# Interface mutations in a minibinder against very-short-patch-repair endonuclease

A loop arginine, flanked by further basic residues and a tryptophan, marked the site chosen on very-short-patch-repair endonuclease, a bacterial DNA repair enzyme. A 76-residue helical minibinder was mutated against this site, and each mutant was compared with the baseline, the best design up to that point. All structures and effects on binding were computed, and none was tested by experiment.

Target sequence: MPEYKELLSRARKLRHDMTKEERHLWYDFLRGYSPRFSRQKLVAPYILDFYCCAAGLAVELDGGQHYEDAGKAYDERRTAYLQQQGIQVLRFSNLDIIRNFDGVCRQLDIEVKKRLAEKSRQP

Starting binder sequence: MKKEVKYLIKLFKEFIKKLEKGDENAPKEFVEKVINKVSVKDAEEFVNEVEENDPEYEDHADDLLDMFYKAKRAQQ

Folding the sequences together gives this model.
């Protein structure tokens, strides 16, 4: 199990070294979105590309910096853990960002609003 | 810069000093001080300012904002 400080240091490096698609989504949509997203958010032991705490929603790009050849078993454990934490994961490809950015932004807005509505009915 | 955002930044500097001294209550105290004094938009802009000017503390600002949202929801 990686040390918490090591994971935090890795998250900071990922923020510094964001891919072009990550920068596009962050600076051109998510950074100005409300409720605010965090980038490269540590939810130990995982680092999420983008995370909206208010909505319990993670957004991940295929080919993101943390995606490795770990395979499907790793992805399944990651998804199960995040779901256990109340975090839904929404995934897009880098191609989605390049070729259909407006569609990505619209889907994100819909999913955030859906999650916020669900939370207001459940408390 | 808006007065509420300047206030949040001032409190954030004090918060960081408290964390360095091991004060486990600093996050809760921060949120309690501001919850009824600043808007959600002010808190979001505060995090923007930390991201731009003090990115090594972005994690801490994100965590405080997460707690702020949760506290606002609890007031409903």
């Amino acid at each position: 199990m990686p040390e918490y400080k090591e994971l935090l240091s890795r998250a900071r490096k990922l923020r510094h070294d964001m891919t072009k698609e990550e920068r596009h989504l962050w600076y051109d949509f998510l950074r100005g979105y409300s409720p605010r997203f965090s980038r490269q958010k540590l939810v130990a032991p995982y680092i999420l590309d983008f995370y909206c705490c208010a909505a319990g929603l993670a957004v991940e790009l295929d080919g993101g910096q943390h995606y490795e050849d770990a395979g499907k078993a790793y992805d399944e454990r990651r998804t199960a853990y995040l779901q256990q934490q109340g975090i839904q994961v929404l995934r897009f490809s880098n191609l989605d960002i390049i070729r259909n950015f407006d569609g990505v932004c619209r889907q994100l807005d819909i999913e955030v609003k859906k999650r916020l509505a669900e939370k207001s009915r459940q408390p | 810069m808006k007065k509420e955002v300047k206030y949040l930044i001032k409190l954030f500097k004090e918060f960081i000093k408290k964390l360095e001294k091991g004060d486990e209550n600093a996050p809760k105290e921060f949120v309690e001080k501001v919850i009824n004094k600043v808007s959600v938009k002010d808190a979001e802009e505060f995090v923007n300012e930390v991201e731009e000017n003090d990115p090594e503390y972005e994690d801490h600002a994100d965590d405080l904002l997460d707690m702020f949202y949760k506290a606002k929801r609890a007031q409903q």

In the starting model, that arginine, target Arg36, met binder helices 3 and 4. Helix 3 also reached target Trp26, Arg31 and Arg39, while helix 4 ran from target Arg12 and Arg15 past Lys41 and Cys53 to Lys119.

## E44I/E51Q

The E44I/E51Q mutant was predicted to engage the target far less strongly than the starting design. On binder helix 3, Glu44 had hydrogen-bonded to target Ser34 and rested against Arg36. Binder Glu51 had hydrogen-bonded to target Trp26 and formed salt bridges with Arg31, Arg36 and Arg39. The mutant could not be placed reliably on the target. Losing negative charge beside these arginines was a plausible cause, although the two mutations were not separated.

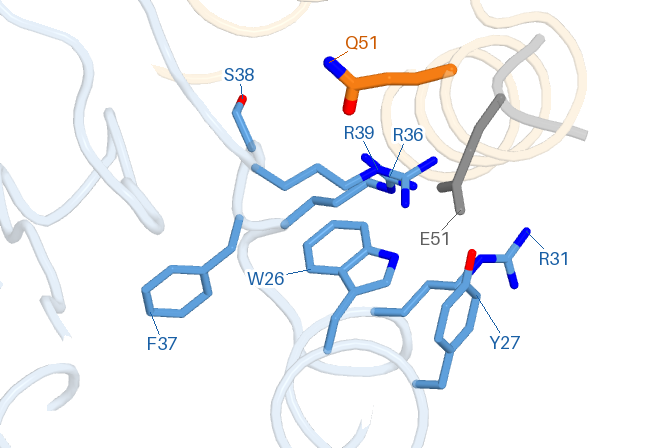
E51Q overlaid on the earlier design's pose near target Trp26, Arg31, Arg36 and Arg39, with the old side chain gray, the new one orange and target residues blue. These views use one predicted model apiece and draw its polar contacts as dashes; some don't hold up in repeat predictions, and the text doesn't count them.

## D62Q/L65W

With D62Q/L65W, predicted affinity for the target improved. On binder helix 4, Asp62 had paired with target Arg36 and touched Ser38. Gln62 gave up that salt bridge but stayed against target Ser38, reached Lys41, and hydrogen-bonded to Arg15 and the backbone of Arg39. Its longer side chain, able both to donate and to accept hydrogen bonds, may have suited this polar patch.

Binder Trp65 lay against target Arg36 as Leu65 had, offering a broader, aromatic surface. Elsewhere, binder Lys70 gained contact with target Cys53, while binder Tyr69 lost its contacts with target Pro35 and the Arg36 backbone. Neither mutation could be credited alone, and both were carried into the new baseline.

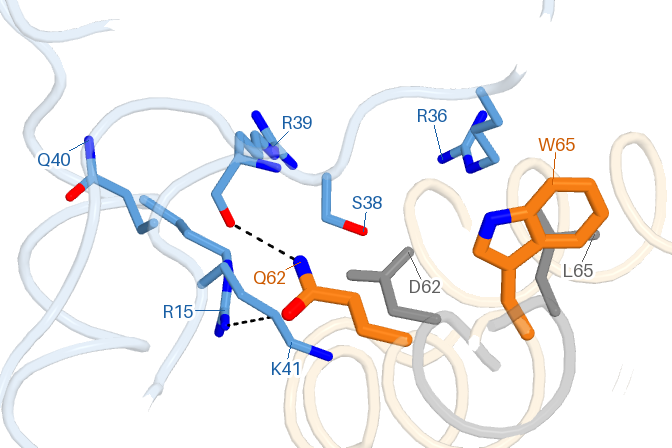
D62Q/L65W with target Arg15, Arg36, Ser38, Arg39 and Lys41.

## E51N

The sequence containing E51N was computed to bind much more loosely than the baseline. Whereas binder Glu51 had linked target Trp26, Arg31, Arg36 and Arg39, Asn51 only grazed Arg36. Binder Gln62 also lost its contacts with target Arg15 and Lys41. Asparagine is shorter than glutamate and neutral, so this single mutation suggested that the position needed reach, negative charge or both.

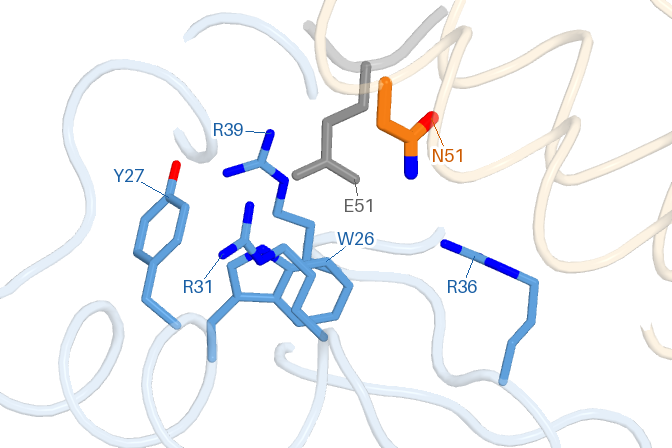
E51N with target Trp26, Arg31, Arg36 and Arg39.

## N48W/E51Q

The N48W/E51Q mutant was expected to bind far less avidly than the baseline. On binder helix 3, Asn48 had hydrogen-bonded to target Arg36, whereas Trp48 simply leaned against Arg31 and Arg36. Binder Gln51 made a hydrogen bond to target Arg36 in place of the glutamate's whole network, and binder Gln62 again let go of target Arg15 and Lys41. Since glutamine matches glutamate in length, the result pointed to charge, though the bulky tryptophan may have contributed.

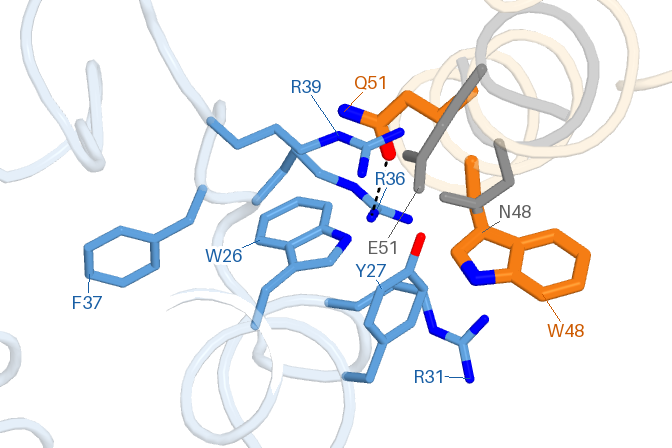
N48W/E51Q with target Trp26, Arg31, Arg36 and Arg39.

## Q62M/W65L

In the model, Q62M/W65L engaged the target less strongly than the baseline did. Binder Met62 touched target Arg36 but lacked the glutamine's hydrogen bonds to Arg15 and the Arg39 backbone. Binder Leu65, the starting residue, still met target Arg36, and binder Tyr69 recovered its original contacts. However, binder Glu44 and Val47 drew away from target Arg36, and binder Glu56 lost a backbone hydrogen bond to target Arg12. The cost could have come from losing the amide, the indole or both.

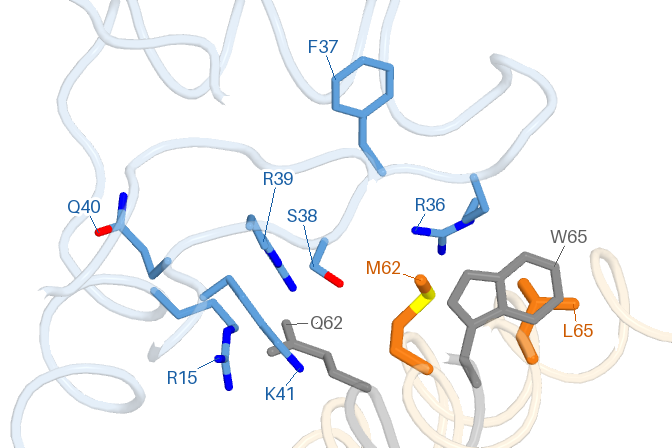
Q62M/W65L with target Arg15, Arg36, Ser38, Arg39 and Lys41.

## Q62E/D66K

For Q62E/D66K, computed affinity worsened sharply. Binder Asp66, on helix 4, had formed a salt bridge with target Lys41 and touched Cys53, one turn along from the hydrogen bonds of binder Gln62. No dependable binding arrangement emerged for the mutant. A lysine at binder position 66 would probably repel target Lys41, and a glutamate at 62 could not donate a hydrogen bond as glutamine can, but their separate effects remained unknown.

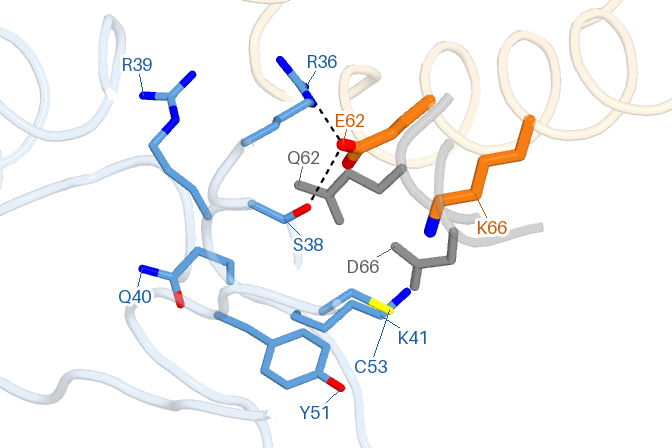
Q62E/D66K with target Arg36, Ser38, Arg39, Lys41 and Cys53.

## E51K/Y69K

The sequence containing E51K/Y69K was predicted to bind far more loosely. In the baseline, binder Glu51 had sat among the target's arginines, and binder Tyr69, on helix 4, had covered target Ala54. The mutant's placement was too uncertain for new contacts to be assigned. Charge reversal at position 51 was a likely liability, and the second lysine added further positive charge opposite an already basic surface.

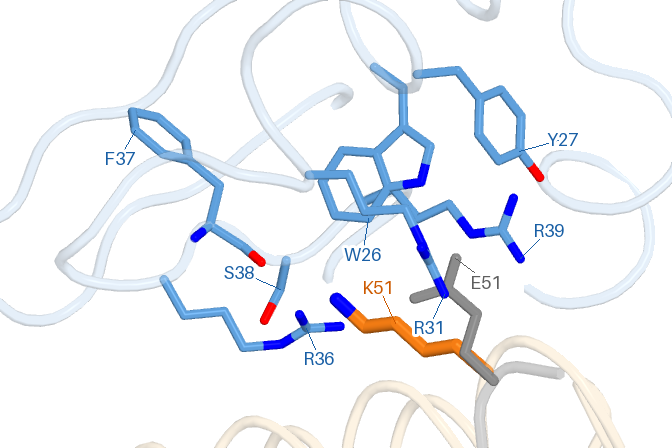
E51K overlaid on the earlier design's pose, with target Trp26, Arg31, Arg36 and Arg39.

## E51K/Q62E

The E51K/Q62E mutant was expected to bind much less avidly than the baseline. Binder Lys51 lost the glutamate's network and brought a positive charge close to target Arg36. Binder Glu62 exchanged the glutamine's hydrogen bonds for a salt bridge with that arginine, much like the starting aspartate. Binder Asp63 gained a hydrogen bond to target Tyr4, but binder Glu44 and Asn48 lost theirs to target Ser34 and Arg36, respectively. The new contacts on helix 4 apparently could not offset the disruption of helix 3.

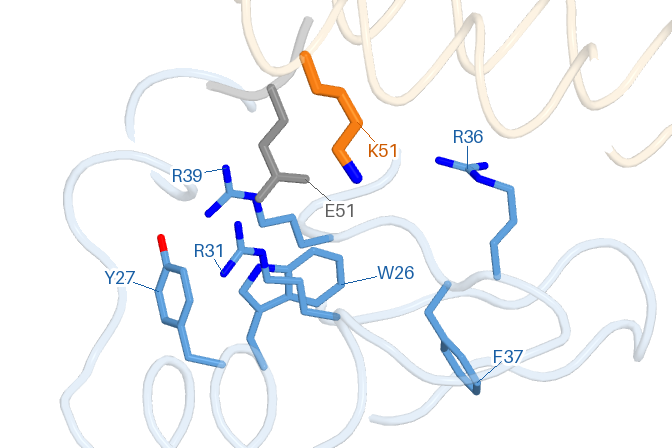
E51K with target Trp26, Tyr27, Arg31, Arg36 and Arg39.

## E56M/R73P

The E56M/R73P mutant was modelled as engaging the target less strongly than the baseline. In the binder loop before helix 4, Met56 kept the hydrogen bond to target Arg12, which was made through the binder's backbone. Binder Arg73, late in helix 4, had hydrogen-bonded to the backbone of target Lys119 and touched Ser120, whereas Pro73 made no lasting contact. That loss and proline's tendency to break helices offered an explanation, although removing the charge at position 56 may also have mattered.

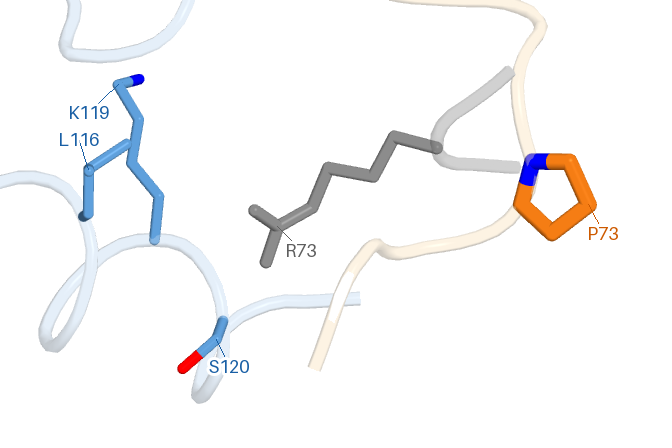
R73P with target Leu116, Lys119 and Ser120.

## E51K

With E51K alone, predicted affinity worsened greatly. Binder Lys51 lay along target Arg31 and hydrogen-bonded to its backbone, but the former salt bridges gave way to like charges near Arg31 and Arg36. The binder shifted on the target, its Glu44 pairing with target Arg36 and its Glu58 with target Arg31, while hydrogen bonds to target Ser34 and Arg12 were lost. Charge reversal at this position was thus sufficient for a large predicted penalty.

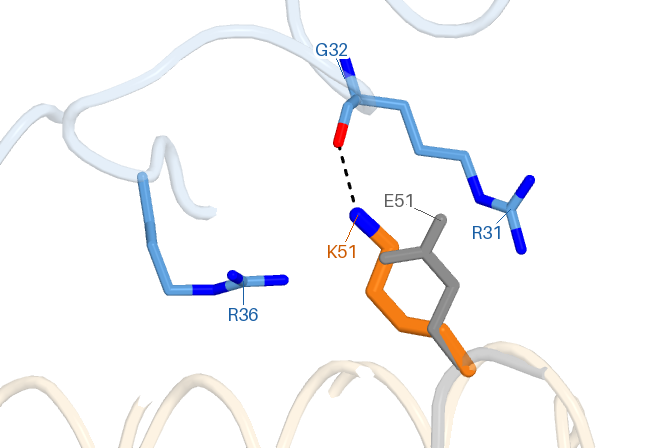
E51K with the old binder overlaid on the new pose, beside target Arg31, Gly32 and Arg36.

## E44S

The sequence containing E44S was computed to bind the target more tightly. Binder Glu44 had hydrogen-bonded to target Ser34 and rested against Arg36 without forming a salt bridge. Ser44 instead hydrogen-bonded to target Arg36 through both its side chain and its backbone. The small hydroxyl residue may have let the arginine approach helix 3 more closely, outweighing the lost charge. E44S joined D62Q/L65W in the baseline.

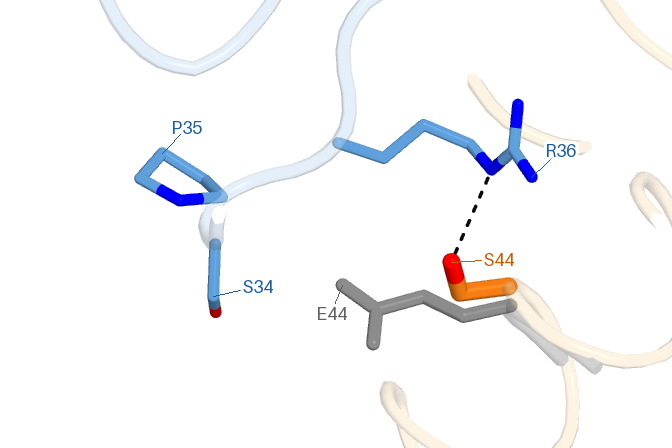
E44S with target Ser34, Pro35 and Arg36.

## E52K

The E52K mutant was expected to bind less avidly than the new baseline. Binder Glu52, on helix 3, had formed a salt bridge with target Arg31, whereas Lys52 found no stable partner. The hydrogen bond from binder Gln62 to target Arg15 also disappeared. The penalty was milder than for the same reversal at position 51, consistent with a supporting role for this acid.

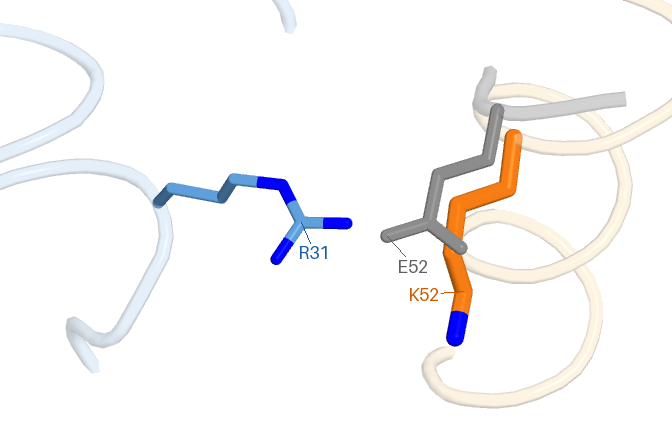
E52K with target Arg31.

## K70L

The K70L mutant was predicted to engage the target far less strongly than the baseline. On binder helix 4, Leu70 touched target Cys53 just as Lys70 had, and binder Arg73 gained a hydrogen bond to the backbone of target Ala54. The losses lay farther away, where binder Asn48 and Glu51 no longer rested against target Arg31 and Trp26, respectively, and binder Gln62 lost its bond to target Arg15. The local contacts did not explain so large an effect.

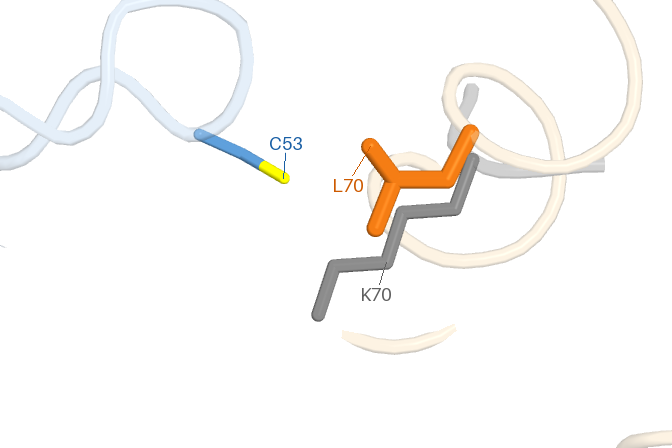
K70L with target Cys53.

## Y69R

For Y69R, modelled affinity worsened markedly. The ring of binder Tyr69 had lain against target Ala54, but Arg69 only skimmed Cys53 and Ala54. On helix 3, binder Asn48 and Glu51 lost close packing with target Arg31, and the glutamate lost its hydrogen bond to target Trp26. A flexible cation probably suited this small nonpolar patch poorly, loosening the fit elsewhere.

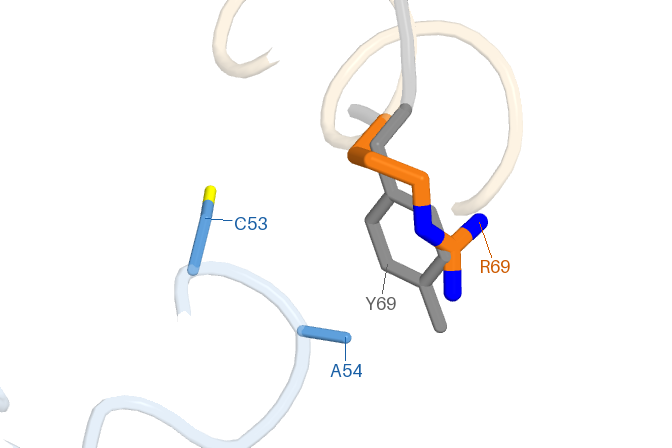
Y69R with target Cys53 and Ala54.

## E51F/D66W

The sequence containing E51F/D66W was predicted to bind much more loosely. In this baseline, binder Glu51 had formed salt bridges with target Arg31 and Arg39, and binder Asp66 with target Lys41. Modelling yielded no trustworthy complex for the mutant. Although aromatic rings can stack against cationic side chains, this pair apparently could not replace the two acids.

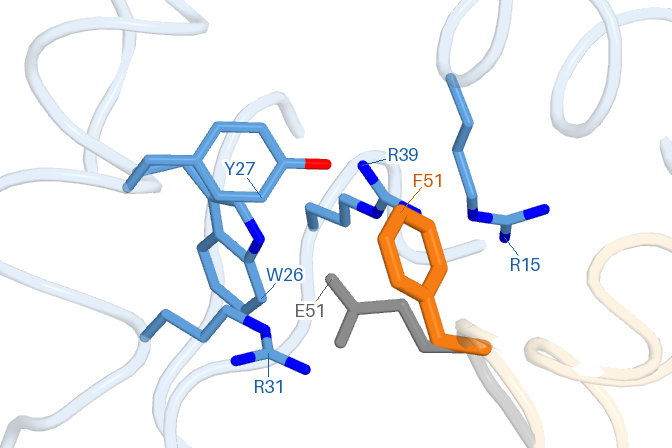
E51F overlaid on the earlier design's pose, with target Arg15, Trp26, Arg31 and Arg39.

## N48T/D63A

The N48T/D63A mutant was expected to bind far less avidly than the baseline. Binder Asn48 had touched target Arg31 and hydrogen-bonded to Arg36, while binder Asp63, on helix 4, had paired with target Lys41. The mutant's position on the target remained unresolved. Alanine could not form that salt bridge, and the branched threonine may have fallen short of target Arg36, but neither mutation was examined alone.

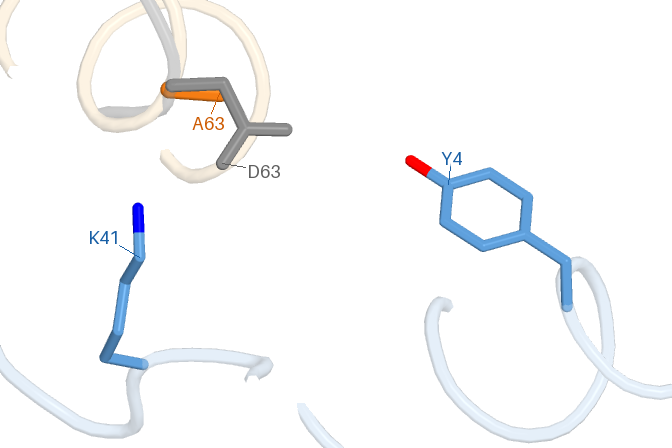
D63A overlaid on the earlier design's pose, with target Tyr4 and Lys41.

## The final design, E44S/D62Q/L65W

The best design carried E44S/D62Q/L65W. It was predicted to bind far better than the starting design, and its interface was modelled with confidence.

Final binder sequence: MKKEVKYLIKLFKEFIKKLEKGDENAPKEFVEKVINKVSVKDASEFVNEVEENDPEYEDHAQDLWDMFYKAKRAQQ

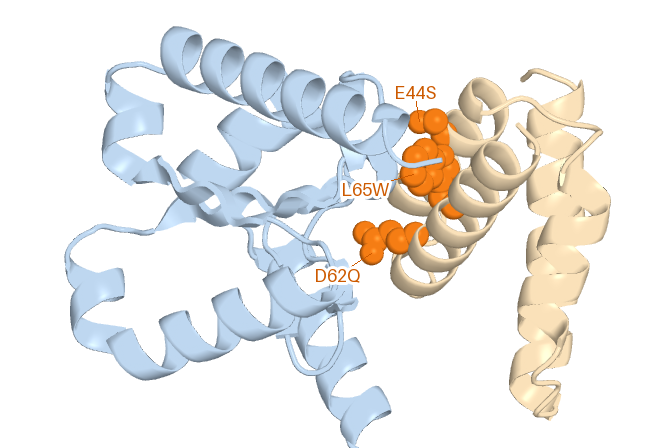
The final complex, with the target pale blue, the binder pale orange and the side chains changed by E44S/D62Q/L65W as orange spheres.

## What the predictions favored

The predictions favored acids placed opposite the target's basic residues. The clearest case was binder Glu51, set among target Trp26, Arg31 and Arg39: every mutant lacking it fared far worse. Binder Glu52 gave support at target Arg31. Binder Asp63 and Asp66 paired with target Lys41, although they were changed only in double mutants, and binder Glu58 and Asp59, which paired with target Arg15, were never varied.

Some positions were favored without a charge. Around target Arg36, the best model had a small hydrogen-bonding serine at binder position 44, an asparagine at 48 and a tryptophan at 65. That tryptophan arrived together with binder Gln62, whose neutral amide linked target Arg15 to the Arg39 backbone. Farther along helix 4, the predictions favored keeping binder Tyr69 and Lys70 against target Ala54 and Cys53 and, less certainly, binder Arg73 near target Lys119.

The changes to avoid were shortening or neutralizing binder Glu51, adding positive charge at binder positions 51, 52, 69 and probably 66, placing leucine at 70, and possibly introducing proline into helix 4.